The target was a phospholipase/carboxylesterase family protein from Orientia.

Target sequence: MHQLEITSKESETKQLIVLLHGVGSNGHDLISIAPFMQQSFPAAHFFAPNGIEPYDGGLYGYQWFSLKQRDPAILKIELERTTPLIIDLINQKQKQLGLANQDTILIGFSQGVMASIYLTLSAEIPFKATVGFSGAMISPNSVTCIKTPICLIHGKEDTVVPYDISLNMYQILQSYQVKVEHYVIDNLTHSIDINGINIANNFIRQMIFD

Starting minibinder sequence: DEEVYDEIIELMKEFAELFPENDEEFEEFFNELFKLYREFREVVREGEEDPEEYYEKVQELLEKMREFIEEVKEKRR

Modelled complex:
Amino acid sequence: MHQLEITSKESETKQLIVLLHGVGSNGHDLISIAPFMQQSFPAAHFFAPNGIEPYDGGLYGYQWFSLKQRDPAILKIELERTTPLIIDLINQKQKQLGLANQDTILIGFSQGVMASIYLTLSAEIPFKATVGFSGAMISPNSVTCIKTPICLIHGKEDTVVPYDISLNMYQILQSYQVKVEHYVIDNLTHSIDINGINIANNFIRQMIFD
Amino acid sequence: DEEVYDEIIELMKEFAELFPENDEEFEEFFNELFKLYREFREVVREGEEDPEEYYEKVQELLEKMREFIEEVKEKRR
Repeated sequence: MHQLEITSKESETKQLIVLLHGVGSNGHDLISIAPFMQQSFPAAHFFAPNGIEPYDGGLYGYQWFSLKQRDPAILKIELERTTPLIIDLINQKQKQLGLANQDTILIGFSQGVMASIYLTLSAEIPFKATVGFSGAMISPNSVTCIKTPICLIHGKEDTVVPYDISLNMYQILQSYQVKVEHYVIDNLTHSIDINGINIANNFIRQMIFD
Repeated sequence: DEEVYDEIIELMKEFAELFPENDEEFEEFFNELFKLYREFREVVREGEEDPEEYYEKVQELLEKMREFIEEVKEKRR
């Protein structure tokens, strides 16, 4: 048993669910939500890798890219540098499982949403779905994939990433003609609660089984 | 510590199996369990210079999570 993975309850693995954690966290933390999704997706394999580099702001934890400079142009350069490494992690897991992008769901939290959506919009082959919890986005220079449906979930009381940012993300994704859903959860801060997990499960179920 | 995280994941799996989807009681119990989990995260992030005190803090929080899950099992019988 790998702490960064939870294997399918069924003999045949039919989906890969990749969990991308927030800055300064780790895959162990985010994979804690997988047991609450597994009832909906008993044939799914959950994979929560650690961020590709150590967290800049402390002794512990990981990040997908640096947030030391938050200028959108610099963040885009950071995403351009690091997303090939993230996709390599995903492709290696897909190969091990005999799965592809159309079997793969991306789930990001906070910084992980920025990585997940960047990967989604720049993909050559659409993912099955992408879910973003409490995130923000930086668009790639060329949006090459608009076919992956996206679900955005955000706490109304979030003081780390104000929920107005997710409203703006929703509008941008709609302008690209991406199929996007947006949910704001009352009385939720910068975290994932069971209401958010239920919204994600319902969205993903519709994408897999419709 | 990889072993501690593995135990926490097994506890989360055990807890999740107590609740079918759309269970009305689930949110309250979920919030209580994840409060304990967040306390565990803070212990790991802050660290403890004395290895024995660190171990004791971690084991105490794991015990509280186990006890909470057992209380939920009893309430749902």

All structures and binding outcomes described here were computed, not measured.

## Variant 1

The binder received four changes: isoleucine 9 to methionine, glutamate 17 to leucine, glutamate 27 to isoleucine and phenylalanine 30 to glutamine. Predicted binding was greatly reduced, and the binder could not be placed reliably. Its Phe30 had packed against the target's Phe36, Asp193, Ile194 and Ile197. Polar glutamine probably suited this largely hydrophobic patch poorly, although the other changes may have contributed.

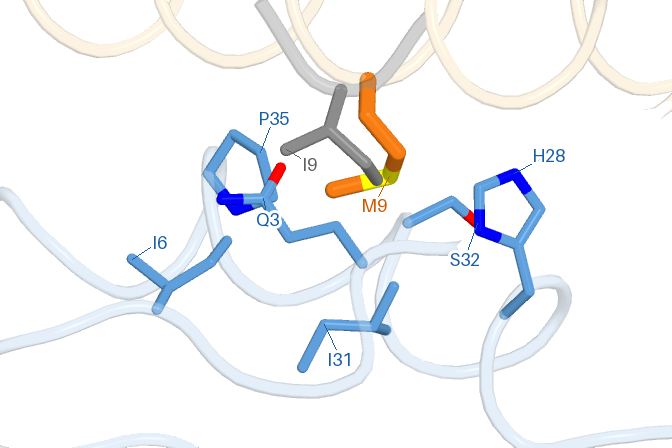
Isoleucine 9 to methionine near target Ile6, Ile31 and Ser32, with the old side chain gray, the new one orange and target residues blue. These views use one predicted model apiece and draw its polar contacts as dashes; the discussion ignores those that don't recur across predictions.

## Variant 2

Changing the starting design's aspartate 6 to arginine, lysine 13 to glutamine and arginine 41 to leucine improved predicted binding. Gln13 kept the packing on target Pro35, lost that on Ile6 and added a hydrogen bond to Gln38. Leu41 still lay against target Asp29 without the former salt bridge, while Arg6 made no lasting contact. The new hydrogen bond may have helped, and all three changes entered the working design.

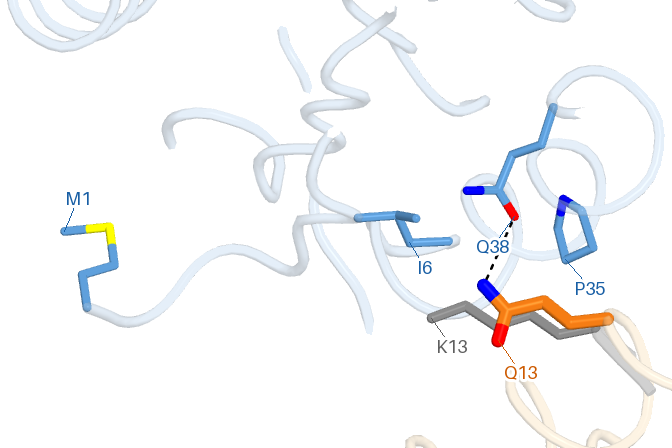
Lysine 13 to glutamine, with target Ile6, Pro35 and Gln38.

## Variant 3

Methionine 12 to leucine and phenylalanine 34 to methionine together improved predicted binding. Leu12 retained target Ser32 and Pro35 but left Phe36, whereas Met34 retained Phe36 but left Ser32. The binder's Arg45 also gained packing on target Tyr60. The two hydrophobic replacements may have fitted this shared surface more comfortably, and both were carried forward.

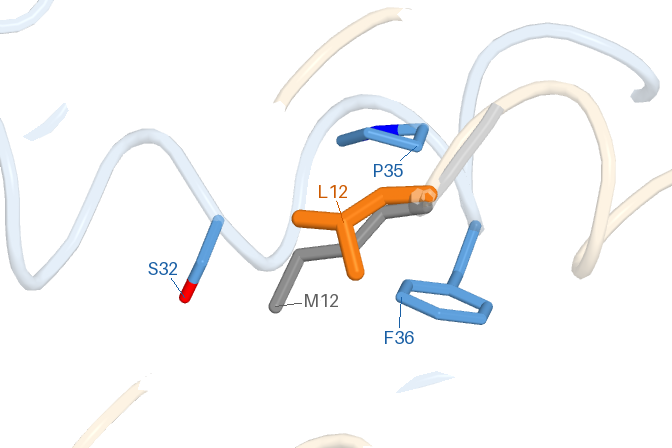
Methionine 12 to leucine, with target Ser32, Pro35 and Phe36.

## Variant 4

This variant combined glutamate 2 to glycine, glutamate 17 to glutamine, tyrosine 37 to glutamine and arginine 45 to lysine. Predicted binding fell sharply. Tyr37 had hydrogen-bonded to the backbone of target His28; the shorter Gln37 bonded to Ser32 instead. The binder shifted, its Phe15 and Met34 left target Phe36, and the salt bridge to target Lys9 disappeared. Losing the tyrosine may have removed an anchor.

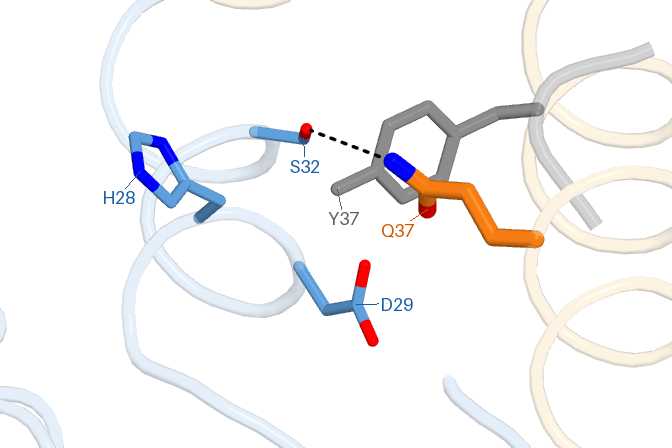
Tyrosine 37 to glutamine near target His28, Asp29 and Ser32, with the old binder overlaid on the new pose.

## Variant 5

Isoleucine 9 to valine, leucine 12 to phenylalanine and phenylalanine 30 to tyrosine caused a large reduction in predicted binding. Val9 kept its contact with target Ile6, and Phe12 additionally reached Phe36. Tyr30, however, lost target Asp193 and Ile197. Its hydroxyl may have been hard to accommodate beside hydrophobic side chains, though it was not tested alone.

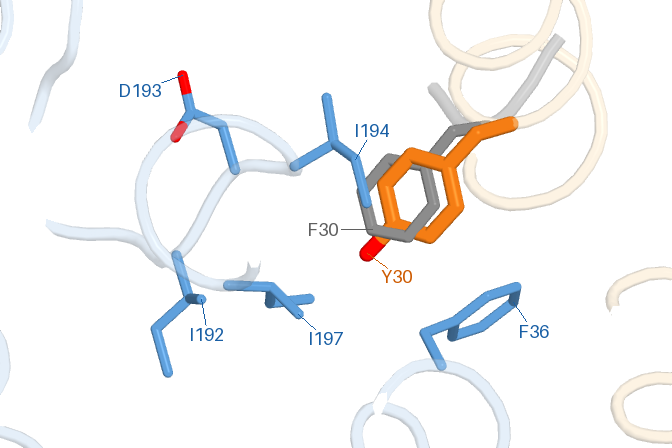
Phenylalanine 30 to tyrosine, with target Phe36, Asp193, Ile194 and Ile197.

## Variant 6

With glutamate 17 to leucine, leucine 41 to histidine, arginine 45 to tryptophan and glutamate 48 to leucine, predicted binding was reduced. Leu17 traded a salt bridge with target Lys9 for packing on Gln39. His41 kept the same neighbors, and Leu48 stayed off the interface. Trp45 spread across target Asn26, Tyr60 and Tyr62 but lost a backbone hydrogen bond to Tyr60. Broader packing evidently did not guarantee a gain.

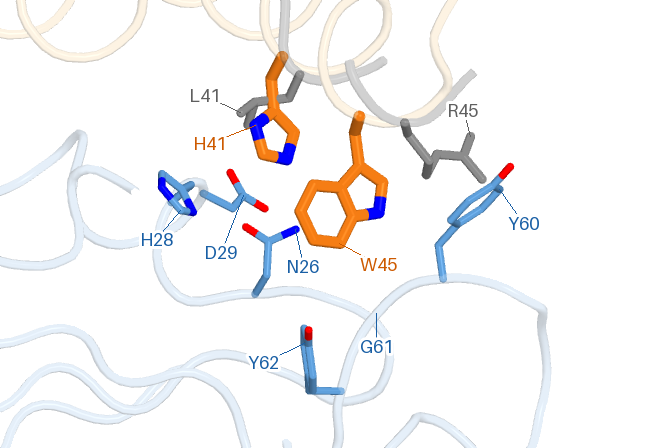
Arginine 45 to tryptophan and leucine 41 to histidine, with target Asn26, His28, Asp29, Tyr60 and Tyr62.

## Variant 7

Glutamate 17 to serine and arginine 45 to valine left predicted binding essentially unchanged. Ser17 gave up the salt bridge to target Lys9, and Val45 packed on target Tyr60 without the hydrogen bond. Both polar interactions thus seemed dispensable, or were offset by new packing of binder Tyr5 on target Ile31 and binder Glu46 on Tyr60. Neither change was kept.

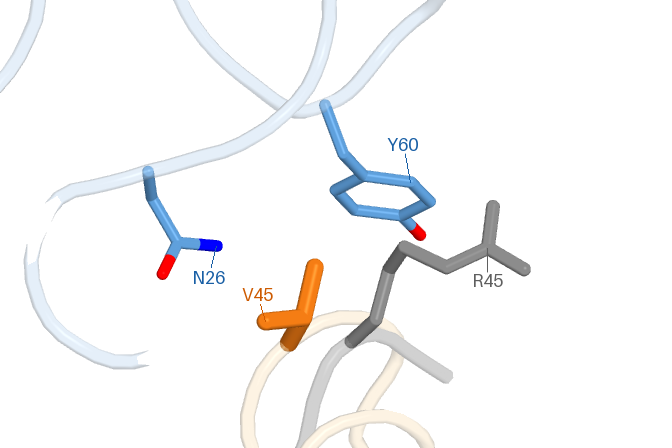
Arginine 45 to valine, with target Asn26 and Tyr60.

## Variant 8

Tyrosine 5 to histidine, proline 20 to leucine and arginine 45 to alanine reduced predicted binding. His5 still met target His28 and added Gln3, but Ala45 only grazed Tyr60, and Leu20 lost a slight contact with Gln39. Alanine may have been too small to cover the target's ring, and removing proline may have loosened the binder's loop.

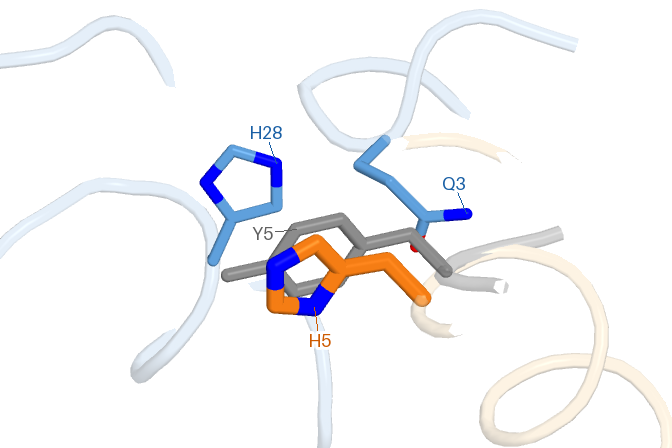
Tyrosine 5 to histidine, with target Gln3 and His28.

## Variant 9

After phenylalanine 15 was changed to glutamate and phenylalanine 30 to leucine, predicted binding dropped steeply, and no dependable binding arrangement emerged. Both rings had rested on target Phe36. A charge at one position and a smaller side chain at the other probably dismantled this aromatic cluster.

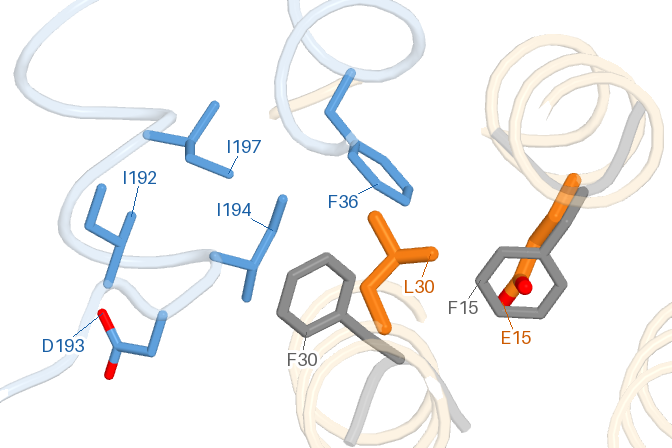
Phenylalanine 30 to leucine and phenylalanine 15 to glutamate, with target Phe36, Ile194 and Ile197.

## Variant 10

The next changes were glutamate 2 to aspartate, glutamate 21 to proline, phenylalanine 26 to valine and glutamate 46 to aspartate. Predicted binding was greatly improved. Pro21 packed on target Gln39, where glutamate had made no stable contact, and the backbone of binder Phe19 hydrogen-bonded to the same residue. Val26 left target Phe36 but kept Ile194, while binder Glu27 escaped the like charge of target Asp193 and bonded to Asn195. The new aspartates only brushed the target. A stiffer loop and less bulk may have let the binder settle better, and all four changes joined the working design.

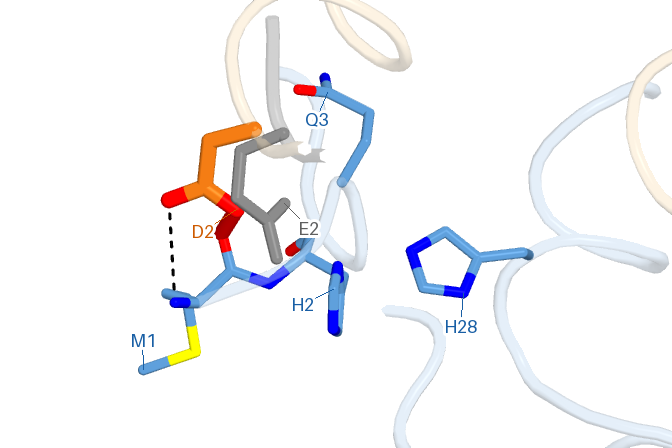
Glutamate 2 to aspartate, with target His2 and Gln3.

## Variant 11

Predicted binding was much reduced by phenylalanine 15 to leucine, glutamate 27 to lysine and arginine 38 to lysine. Leu15 no longer reached target Phe36, and Lys27 lost the hydrogen bond to Asn195. Lys38 formed a salt bridge with target Asp29, but binder Phe19 and Pro21 both lost Gln39. The new ion pair apparently could not repay these losses.

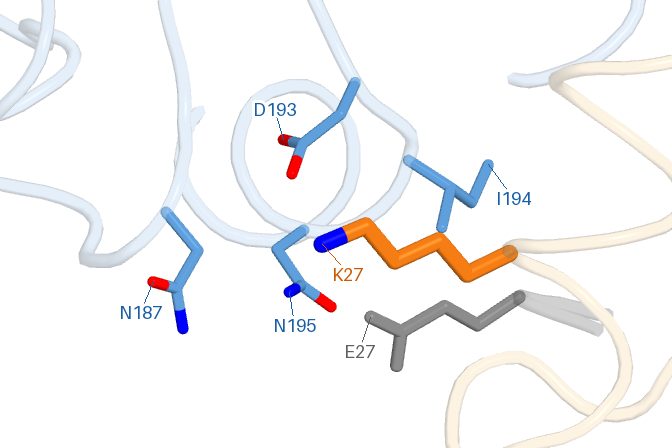
Glutamate 27 to lysine, with target Asp193, Ile194 and Asn195.

## Variant 12

Returning valine 26 to phenylalanine, alongside arginine 38 to lysine and glutamate 60 to glutamine, greatly reduced predicted binding. Phe26 regained target Phe36, Lys38 again paired with Asp29, and Gln60 stayed away from the target. Binder Phe19 and Pro21 lost target Gln39, and binder Glu27 again approached Asp193. The bulky ring may have unseated the loop, but Lys38 had accompanied the same loop losses in variant 11, so the cause remained uncertain.

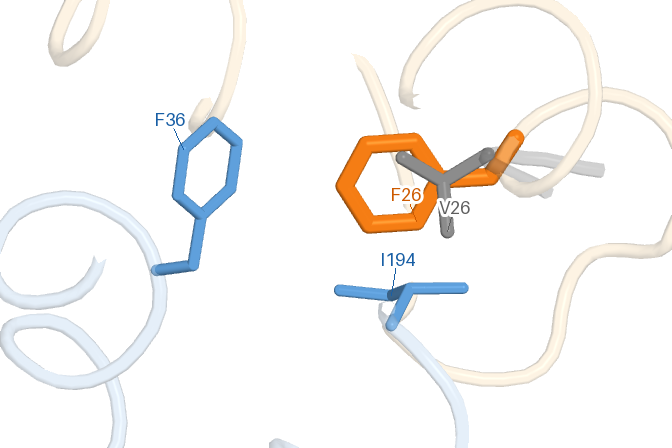
Valine 26 to phenylalanine, with target Phe36 and Ile194.

## Variant 13

Glutamate 27 to glutamine, tyrosine 37 to arginine and aspartate 46 to glutamate lowered predicted binding substantially. Arg37 exchanged the bond to target His28 for a salt bridge with Asp29 and hydrogen bonds to Asp29 and Ser32. Gln27 lost target Asn195, and Glu46 made no lasting contact. The binder shifted and its loop left target Gln39, suggesting that the local polar gains came at the expense of overall fit.

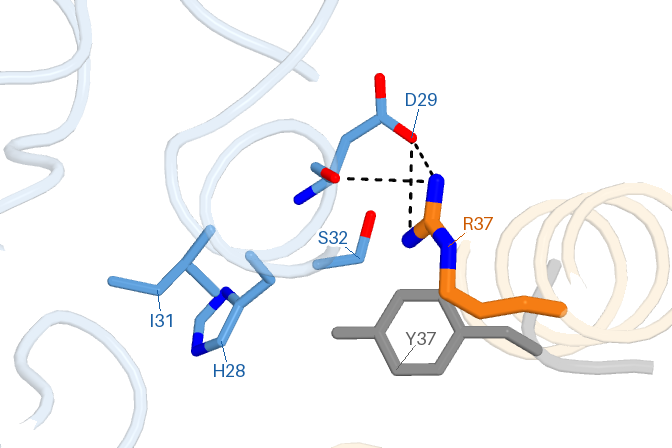
Tyrosine 37 to arginine, with target His28, Asp29 and Ser32.

## Variant 14

This variant changed aspartate 1 to glutamate, aspartate 2 to alanine, glutamine 13 to histidine and arginine 45 to proline. Predicted binding was strongly reduced. Contacts at these positions offered little explanation: His13 kept its bond to target Gln38, and Pro45 still touched Tyr60. Proline, which cannot donate a backbone hydrogen bond, may have distorted the second helix, where binder Leu33 lost target Phe36 and Leu41 lost target His28.

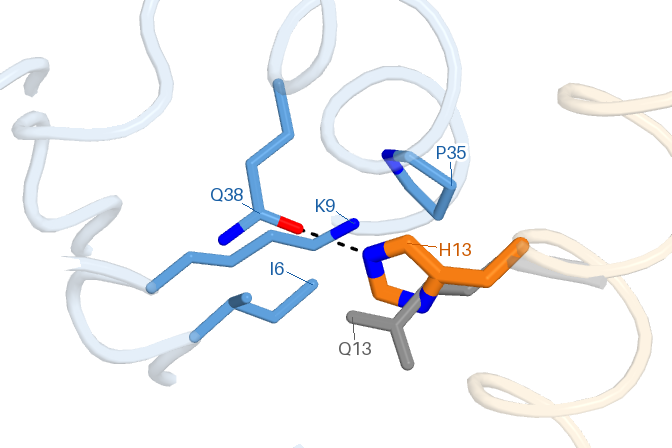
Glutamine 13 to histidine, with target Ile6, Pro35 and Gln38.

## Variant 15

Three aromatic changes, tyrosine 5 to phenylalanine, phenylalanine 30 to tyrosine and tyrosine 37 to tryptophan, greatly reduced predicted binding. Phe5 lost target Gln3, and Trp37 packed on Asp29 and Ser32 without bonding to the His28 backbone. Tyr30 kept all its neighbors this time, though its hydroxyl may still have been unwelcome. Ring character alone seemed insufficient across these positions.

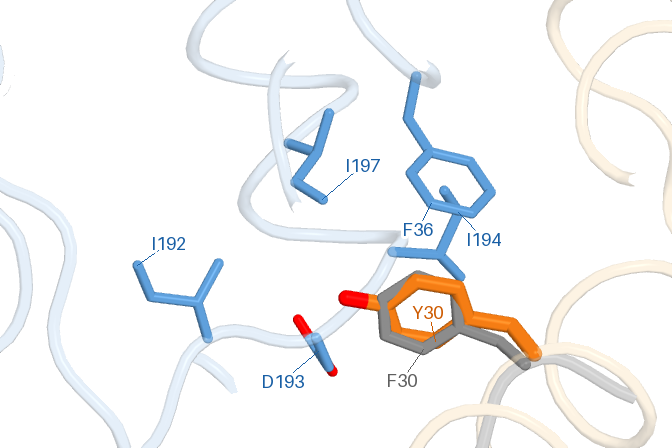
Phenylalanine 30 to tyrosine, with target Phe36, Asp193, Ile194 and Ile197.

## What the predictions favored

The best design was variant 10, which also carried the changes of variants 2 and 3. Its predicted binding was far better than that of the starting design, with a confidently modelled interface.

Final sequence: DDEVYREIIELLQEFAELFPPNDEEVEEFFNELMKLYREFLEVVRDGEEDPEEYYEKVQELLEKMREFIEEVKEKRR

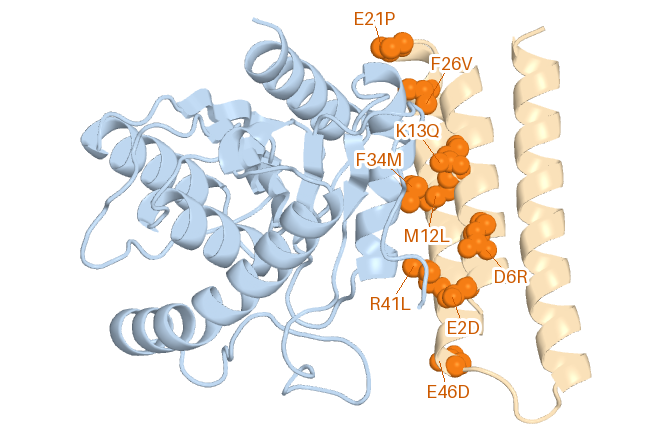
The final complex, with the target pale blue, the binder pale orange and side chains that differ from the start as orange spheres.

Because changes came in groups, preferences at single positions remained inferences. The predictions favored a hydrophobic center, with binder Phe15, Ala16, Phe30 and Leu33 around target Phe36, Leu12 on Pro35, and Phe30 and a compact Val26 on Ile194. Around it they favored well-placed hydrogen bonds: binder Tyr37 to the target's His28 backbone, Gln13 to Gln38, Glu27 to Asn195, and the backbones of Ala16 and Phe19 to Gln39, supported by Pro21. Binder positions 17 and 45 were more tolerant, accepting serine and valine together.

The predictions disfavored every variant that replaced binder Phe15, Phe30 or Tyr37, as well as the one with proline in the second helix. They also disfavored gaining a salt bridge to target Asp29 while losing the loop's hold on target Gln39.